The target is a fungal thioesterase domain-containing protein.

Target sequence: MASDTGKTAEHAHIEQIMQSRVLKNGIYKFLLSDVHITSASKGEVVARLLLSENHINSQGGIHGSVSATIVDWIGGMAIASWDFRNGTGVSVDIHVTYQSSAKVGEEVEIEGVAERVGGNLAFTKVGIYKVEDGKRGRIVATGTHTKFVKGTEPKKVETSTR

Starting minibinder sequence: GLGSVSDVTPNHAALVAEETEGGYVVRVYAREERDDDDRPVFRASGLVYRESDLGEVVDEYWADVPFDKATLRADARAFAEAVFEELQ

This is the structural model for those sequences.
């Protein structure tokens, strides 16, 4: 009853990965410790992050490297939500288009989507939006992230010949 | 605990079995997907935990054959048994 209100199995899996692996990495821990996963489904993860001093460039807006780190990070989460894999391989490329700014004290909403997860390569798209009046607002950045995923698939098990 | 079979949807997996053996817990999740003929199939994943630490997945499996909706929970239990054999 209370155990399944509003949180999918994919969401719980992503939260497990955040705690067991992502937030143990120094770069991700420094930048993403305040990330809140708001939903997940097959190949889609949505999160929110309140911007603080850790995220800001010299002009007072979200640092481009932070946006790039977000694109890097959530691509893996989208792939993990696709089929419950734990590891998601290594980056082949990351492309980010910076479109507007966000400042300390503002919140961004981040959406990662796995468009295709193949045996060797996975392709993801990412959107970063400013939260305005509690809702997704203007685009801050968009990105793509291609990962080499060979060998990360869950192990196949034969369940029965009868 | 276990999710309802009606919670299995195209975009969300539901817990359809949870079994414990040999110091491990296996949770079986099923998701409705479409095959090449646009027919519903139920793809299953098995997540493995140590009984002493249900907060960290230590291994993950998928079933080689989709589950049948009519026998979903029995299929899930058979899959969990096969996973335990792999863990030996």
């Amino acid at each position: 009853m209370a155990s399944d209100t509003g949180k999918t199995a994919e969401h719980a899996h992503i939260e497990q990965i955040m705690q067991s692996r992502v937030l143990k990495n120094g770069i991700y821990k420094f930048l993403l410790s305040d990330v809140h996963i708001t939903s997940a489904s097959k190949g889609e993860v949505v999160a929110r992050l309140l911007l603080s001093e850790n995220h800001i460039n010299s002009q007072g807006g979200i640092h481009g490297s932070v946006s790039a780190t977000i694109v890097d990070w959530i691509g893996g989460m989208a792939i993990a939500s696709w089929d419950f894999r734990n590891g998601t391989g290594v980056s082949v490329d990351i492309h980010v288009t910076y479109q507007s700014s966000a400042k300390v004290g503002e919140e961004v909403e981040i959406e990662g989507v796995a468009e295709r997860v193949g045996g060797n390569l996975a392709f993801t798209k990412v959107g970063i939006y400013k939260v305005e009046d509690g809702k997704r607002g203007r685009i801050v950045a968009t990105g793509t992230h291609t990962k080499f995923v060979k060998g990360t698939e869950p192990k196949k098990v034969e369940t029965s010949t009868r | 605990g276990l999710g309802s079979v009606s919670d299995v949807t195209p975009n969300h997996a539901a817990l359809v079995a949870e079994e414990t053996e040999g110091g491990y817990v296996v949770r079986v999740y099923a998701r409705e997907e479409r095959d090449d003929d646009d027919r519903p199939v139920f793809r299953a994943s098995g997540l493995v935990y140590r009984e002493s630490d249900l907060g960290e997945v230590v291994d993950e499996y998928w079933a080689d054959v989709p589950f049948d909706k009519a026998t979903l929970r029995a299929d899930a239990r058979a899959f969990a048994e096969a996973v335990f054999e792999e863990l030996q």

All the structures and binding outcomes described here are computed predictions, and none has been measured.

## Step 1: Tyr61Met

Problem: What happens when Tyr61Met swaps an aromatic ring for a flexible side chain in the binder's fourth strand?

Solution: The variant is inferior by the score, so the starting design stays. Both side chains lie against target Lys155 and Val157, but their surroundings shift. The salt bridge to target Lys155 passes from binder Asp59 to Glu86, and binder Glu60 loses its hydrogen bond to the target's Asn86 backbone. The ring may hold this strand in place better.

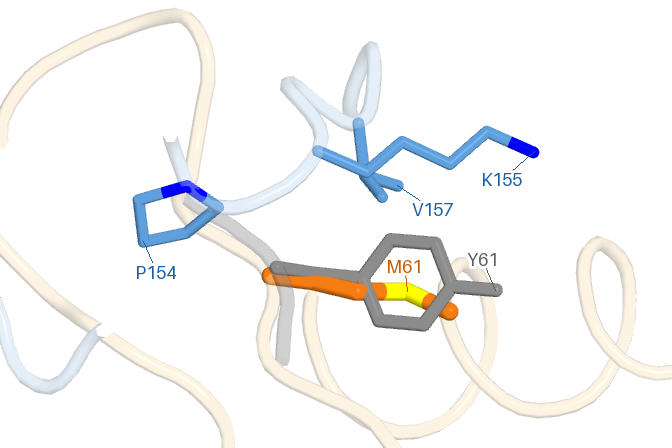
Tyr61Met near target Pro154, Lys155 and Val157, with the old side chain gray, the new one orange and the target's residues blue. These views use one predicted model apiece and draw its polar contacts as dashes; the text goes by what most predictions agree on, which may be fewer bonds.

## Step 2: Glu33Trp and Tyr61Glu

Problem: How does the binder fare with Glu33Trp in its second strand and Tyr61Glu in its fourth?

Solution: By the score it is far inferior, and both edits are dropped. Glu33 originally forms a salt bridge with target Lys42, while Tyr61 rests on target Lys155 and Val157. The variant cannot be placed reliably on the target, so its contacts are unknown. Losing the charge pair, the ring or both could be responsible.

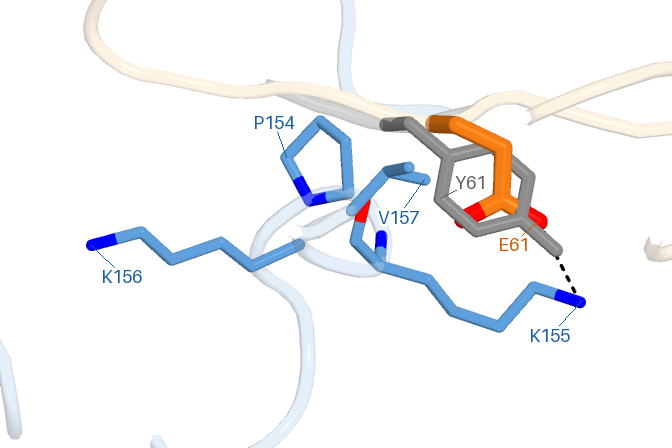
Tyr61Glu beside target Pro154, Lys155, Lys156 and Val157.

## Step 3: Arg31Glu

Problem: What does reversing a charge in the second strand, with Arg31Glu, do?

Solution: It makes the design far inferior by the score and is not kept. Binder Arg31 forms a salt bridge with target Glu10, hydrogen bonds to the backbone of target Ser81 and Trp82, and lies against target Lys42 despite their like charges. No dependable binding position emerges for the variant. Glutamate cannot donate those hydrogen bonds and would probably repel Glu10.

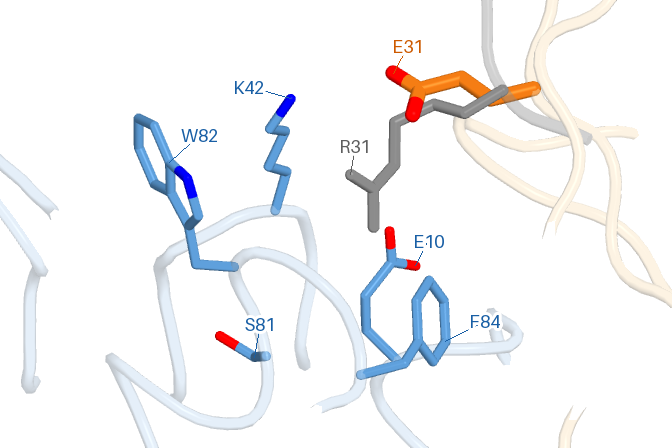
Arg31Glu among target Glu10, Lys42, Ser81, Trp82 and Phe84.

## Step 4: Arg31Lys and Glu33Asp

Problem: What if Arg31Lys and Glu33Asp shorten two side chains in that strand while keeping their charges?

Solution: The pair is far inferior by the score, and the start remains the best design so far. The modelled complex is too uncertain to show whether the salt bridges to target Glu10 and Lys42 survive. Charge alone seems insufficient: lysine lacks arginine's broad hydrogen-bonding tip, and aspartate has less reach than glutamate. This step cannot separate the two effects.

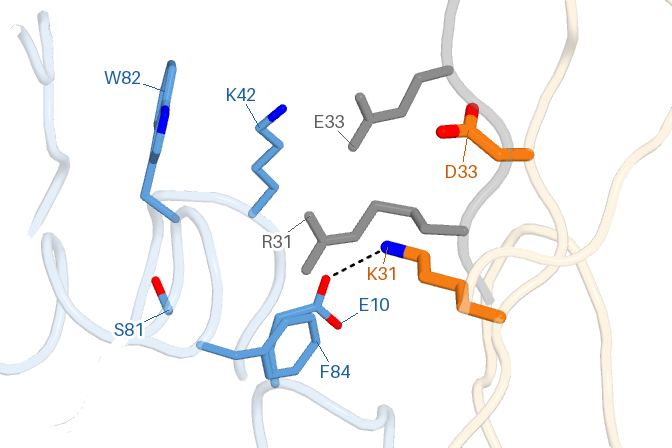
Arg31Lys and Glu33Asp with target Glu10, Lys42, Ser81, Trp82 and Phe84.

## Step 5: Val83Phe

Problem: How does the design respond when Val83Phe enlarges a hydrophobic residue in the binder's helix?

Solution: It comes out inferior by the score, so valine stays. Val83 only grazes target Val157, and phenylalanine finds no consistent partner on the target. Elsewhere, binder Arg31 settles against target Glu10, but binder Glu33 loses its salt bridge to target Lys42. The extra bulk may disturb the binder's own packing.

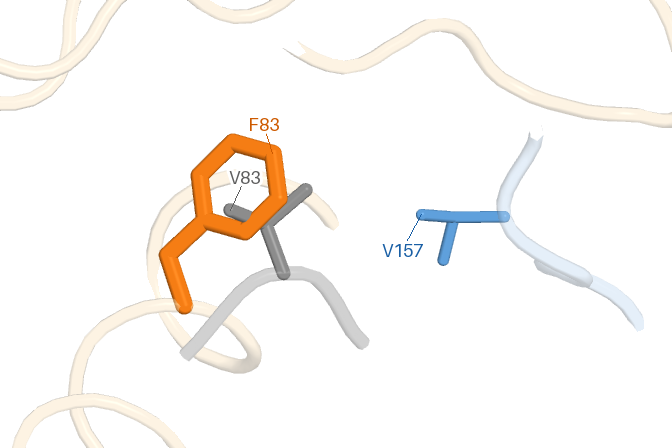
Val83Phe near target Val157.

## Step 6: Arg31Gln and Ala78Leu

Problem: What comes of combining Arg31Gln in the second strand with Ala78Leu in the helix?

Solution: The result is far inferior by the score, and neither edit is retained. Gln31 still touches target Lys42 but lacks arginine's bonds to target Glu10, Ser81 and Trp82. Ala78 brushes target Thr159, whereas leucine makes no lasting contact. Binder Trp62 also loses a hydrogen bond to the target's Pro154 backbone. The missing arginine is the likelier cause, though it is not isolated here.

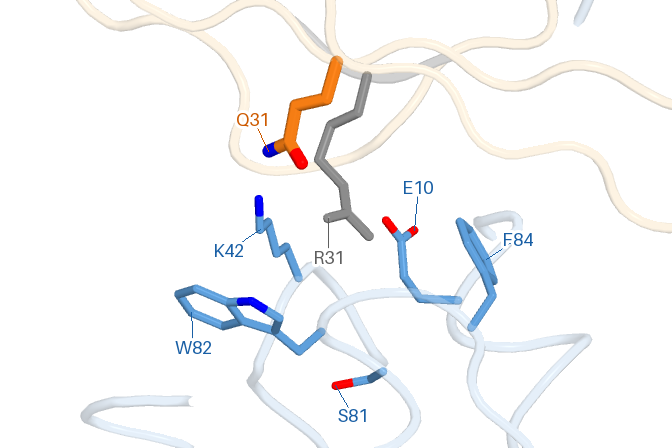
Arg31Gln alongside target Glu10, Lys42, Ser81, Trp82 and Phe84.

## Step 7: Ala13Met

Problem: Ala13Met lengthens a side chain in a binder loop. What is the effect?

Solution: By the score, the variant is inferior by a wide margin, so alanine stays. Methionine keeps the backbone hydrogen bond to target Glu10 and the contact with target Phe84, and adds packing against Glu10. However, binder Arg31 and Trp62 lose hydrogen bonds to the target backbone at Ser81 and Pro154, respectively. A large residue here may push the partners out of alignment.

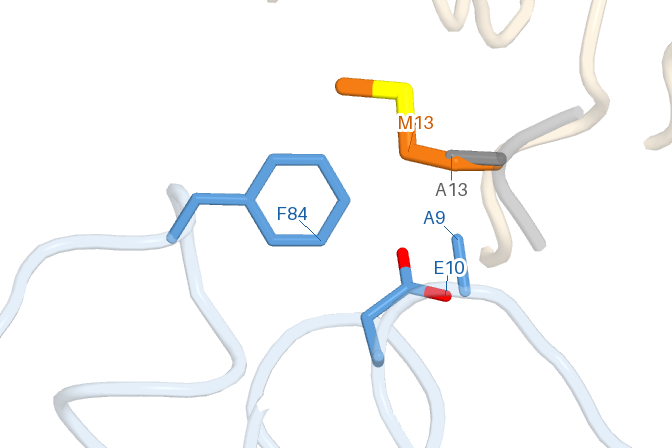
Ala13Met next to target Ala9, Glu10 and Phe84.

## Step 8: Glu33Asp and Glu60Asp

Problem: What happens when Glu33Asp and Glu60Asp shorten acidic residues in the second and fourth strands?

Solution: The design is about level by the score, and the edits are not adopted. Asp33 gives up the salt bridge to target Lys42. Asp60 still hydrogen bonds to target Asn86 and touches Pro154, but loses the backbone pairing with target Lys155. New contacts, including a hydrogen bond from binder Ser45 to the target's Asp83 backbone, may compensate. The tolerance of Glu33Asp here suggests that Arg31Lys is the main liability in step 4.

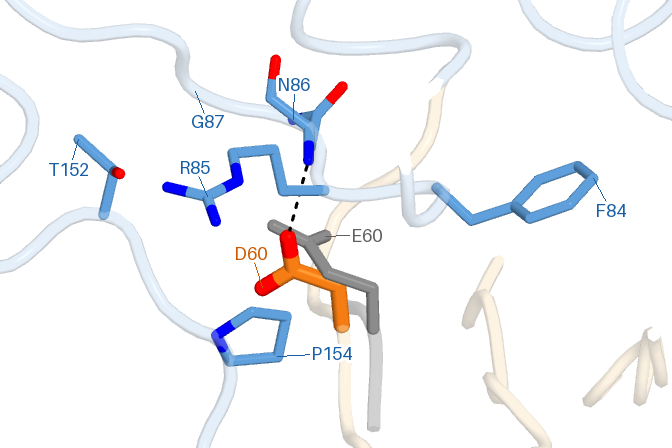
Glu60Asp with target Arg85, Asn86, Pro154 and their neighbours.

## Step 9: Gly1Ser

Problem: Does Gly1Ser, which adds a hydroxyl group at the binder's N-terminus, change the picture?

Solution: It is superior by the score and becomes the best design so far. Glycine has no regular target contact, while serine hydrogen bonds to target Asp4, whose carboxylate is a natural partner for a hydroxyl. Binder Leu47 also gains contact with target His13. These additions may outweigh the losses, which include hydrogen bonds from binder Glu60 to target Asn86 and from binder Asp64 to target Val157.

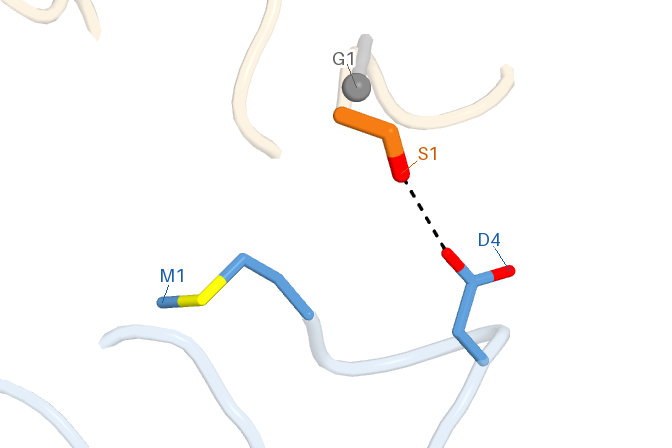
Gly1Ser beside target Met1 and Asp4.

## Step 10: Pro40Arg and Glu60Gln

Problem: With Ser1 in place, how do Pro40Arg in the third strand and Glu60Gln in the fourth perform?

Solution: Together they are far inferior by the score and are discarded. Neither proline nor arginine at position 40 engages the target consistently. Gln60 still touches target Pro154 but loses glutamate's contact with target Asn86 and its backbone pairing with Lys155. Binder Tyr29 also parts from target Phe84. Replacing proline might alter the binder's local shape, but either edit could contribute.

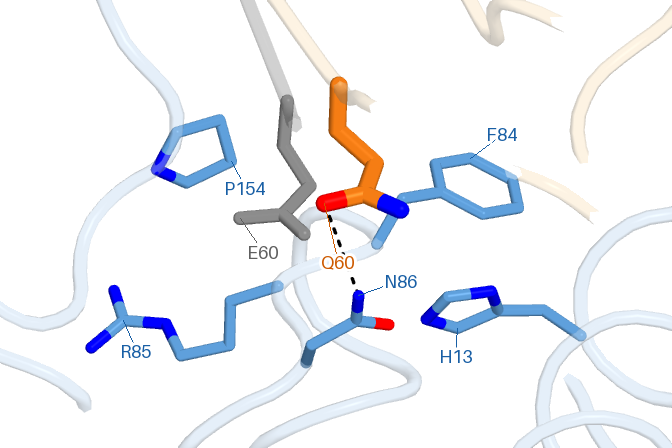
Glu60Gln near target His13, Phe84, Arg85, Asn86 and Pro154.

## Step 11: Ser45Tyr

Problem: What does an aromatic ring in the third strand, introduced by Ser45Tyr, do?

Solution: The score rates this variant superior, and Tyr45 is carried forward with Ser1. Serine touches only target Phe84, while tyrosine spreads across both Asp83 and Phe84. With no other contacts changing, the likely benefit is that the broad ring covers more of this target loop and its hydrophobic phenylalanine.

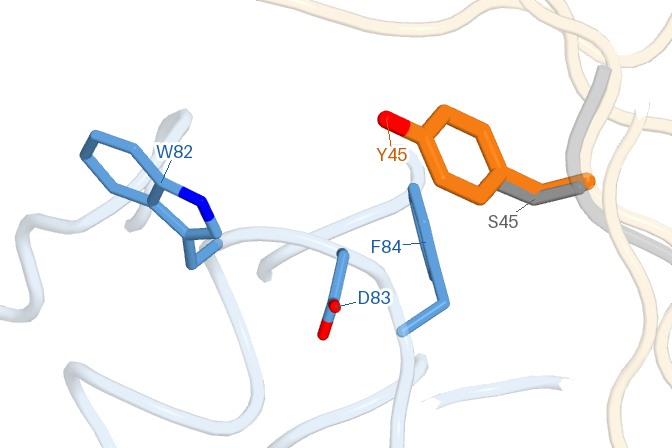
Ser45Tyr with target Trp82, Asp83 and Phe84.

## Step 12: Tyr29Val and Phe79Val

Problem: What if two aromatic residues become valines, through Tyr29Val in the second strand and Phe79Val in the helix?

Solution: The pair is superior by the score, and both edits join the best design so far. Before the edits, Tyr29 contacts only target Ala9; Val29 meets target Met1, Ala9 and Phe84. Position 79 shifts from target Val157 to Thr159, while binder Ala82 picks up Val157. Binder Ala13 also gains a backbone hydrogen bond with target Ala9. Compact hydrophobic side chains may let the surfaces sit closer, though neither edit can be credited alone.

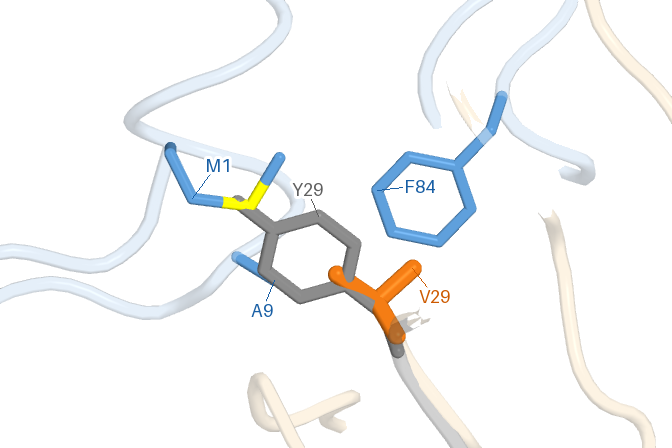
Tyr29Val among target Met1, Ala9 and Phe84.

## Step 13: Asn11Phe and Ala82Val

Problem: How does added hydrophobic bulk fare, with Asn11Phe in a binder loop and Ala82Val in the helix?

Solution: The score is essentially unchanged, so neither edit is kept. Position 11 hydrogen bonds to target Lys42 backbone to backbone, which phenylalanine does just as asparagine does. Val82 keeps alanine's contact with target Val157 and adds Thr159, but the pair brings no clear gain in predicted binding.

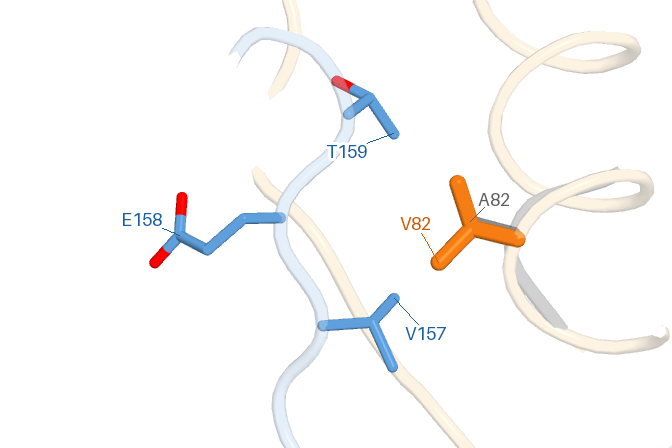
Ala82Val beside target Val157, Glu158 and Thr159.

## Step 14: Ala78Lys

Problem: What follows when Ala78Lys places a positive charge on the binder's helix?

Solution: The two designs are comparable by the score, and alanine stays. Either side chain only skims target Thr159, and lysine forms no salt bridge with the target. The position probably lies too near the edge of the interface for this charge to matter.

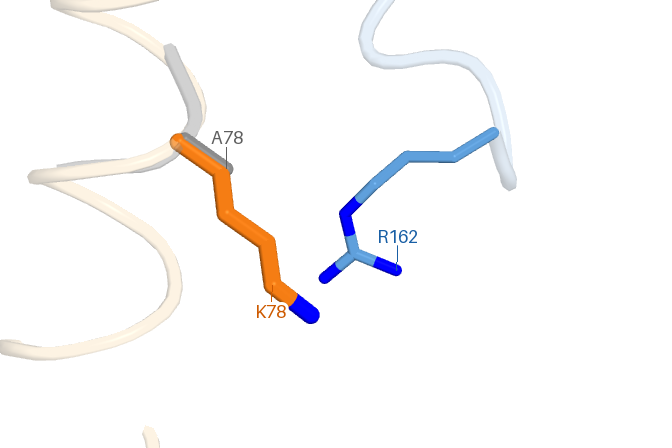
Ala78Lys with target Arg162.

## Step 15: Arg31Pro

Problem: How does the best design so far respond to Arg31Pro in its second strand?

Solution: The variant is inferior by the score, so arginine remains. Proline makes only glancing contact with target Phe84 and replaces none of the bonds to target Glu10, Ser81 and Trp82. The nearby binder loop also loosens: Asn11 and Ala13 lose their backbone pairing with target Lys42 and Ala9, and binder His12 leaves target Ser41. Arginine may help seat this whole region.

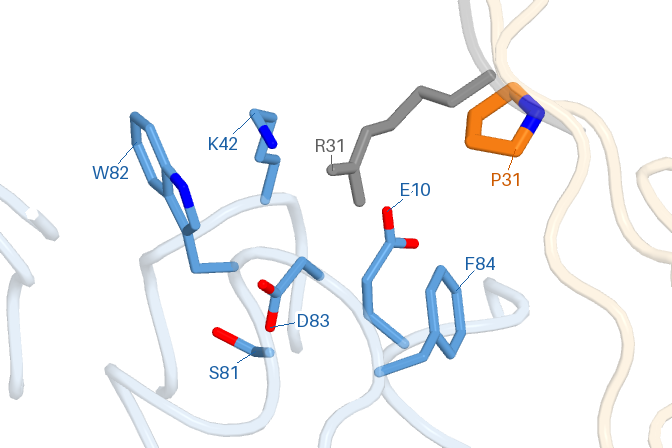
Arg31Pro among target Glu10, Lys42, Ser81, Trp82, Asp83 and Phe84.

## Step 16: Val57Ser and Glu60Gln

Problem: What happens when Val57Ser, in a binder loop, accompanies Glu60Gln in the fourth strand?

Solution: By the score it is roughly a tie, and the best design so far stands. Val57 touches and hydrogen bonds to target Gln16; serine bonds to target Asn86 instead, while binder Tyr49 takes up Gln16. Gln60 loses the hydrogen bond to Asn86 but keeps glutamate's packing and its backbone pairing with target Lys155. The exchanges appear to balance. This points toward Pro40Arg as the trouble in step 10, although the surrounding sequences differ.

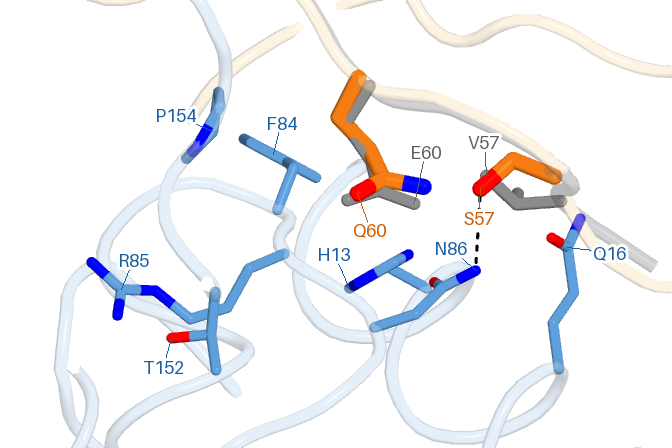
Val57Ser and Glu60Gln with target Gln16, Arg85, Asn86, Pro154 and nearby residues.

## What the predictions favor

The overall best design comes from step 12 and carries Gly1Ser, Tyr29Val, Ser45Tyr and Phe79Val. It is far superior to the start by the score, and its interface is predicted with confidence.

Final sequence: SLGSVSDVTPNHAALVAEETEGGYVVRVVAREERDDDDRPVFRAYGLVYRESDLGEVVDEYWADVPFDKATLRADARAVAEAVFEELQ

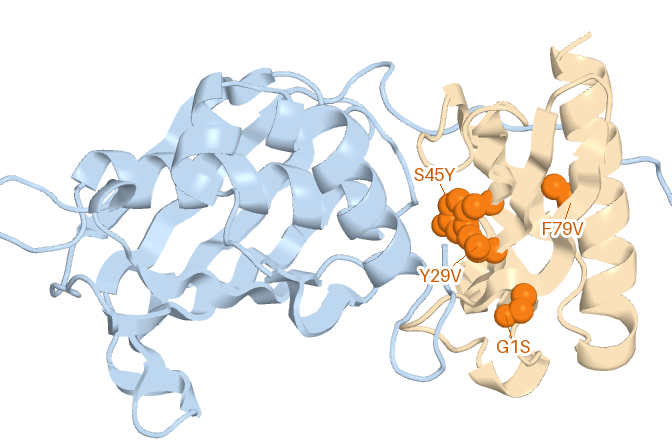
The whole final complex, with the target pale blue, the binder pale orange and the side chains that differ from the start as orange spheres.

The predictions favor arginine at binder position 31, where one side chain reaches both target Glu10 and the backbone of Ser81 and Trp82. Around target Phe84, they favor hydrophobic surface sized to fit: a small alanine at binder position 13, a broad tyrosine at 45, and valine at 29, tested only together with valine at 79. Serine at position 1 supplies a hydrogen bond to target Asp4.

On the other side of the interface, binder Glu60 and Trp62 pair backbone to backbone with the target's Lys155 to Val157 stretch, and tyrosine is preferred between them at 61. Binder positions 11, 33, 57, 60, 78 and 82 accept some substitutions without clear gain, mostly in pairs.

The predictions argue against replacing binder Arg31, removing the ring at 61 and adding bulk at 13 or 83. Less certainly, they also favor leaving binder Pro40 alone.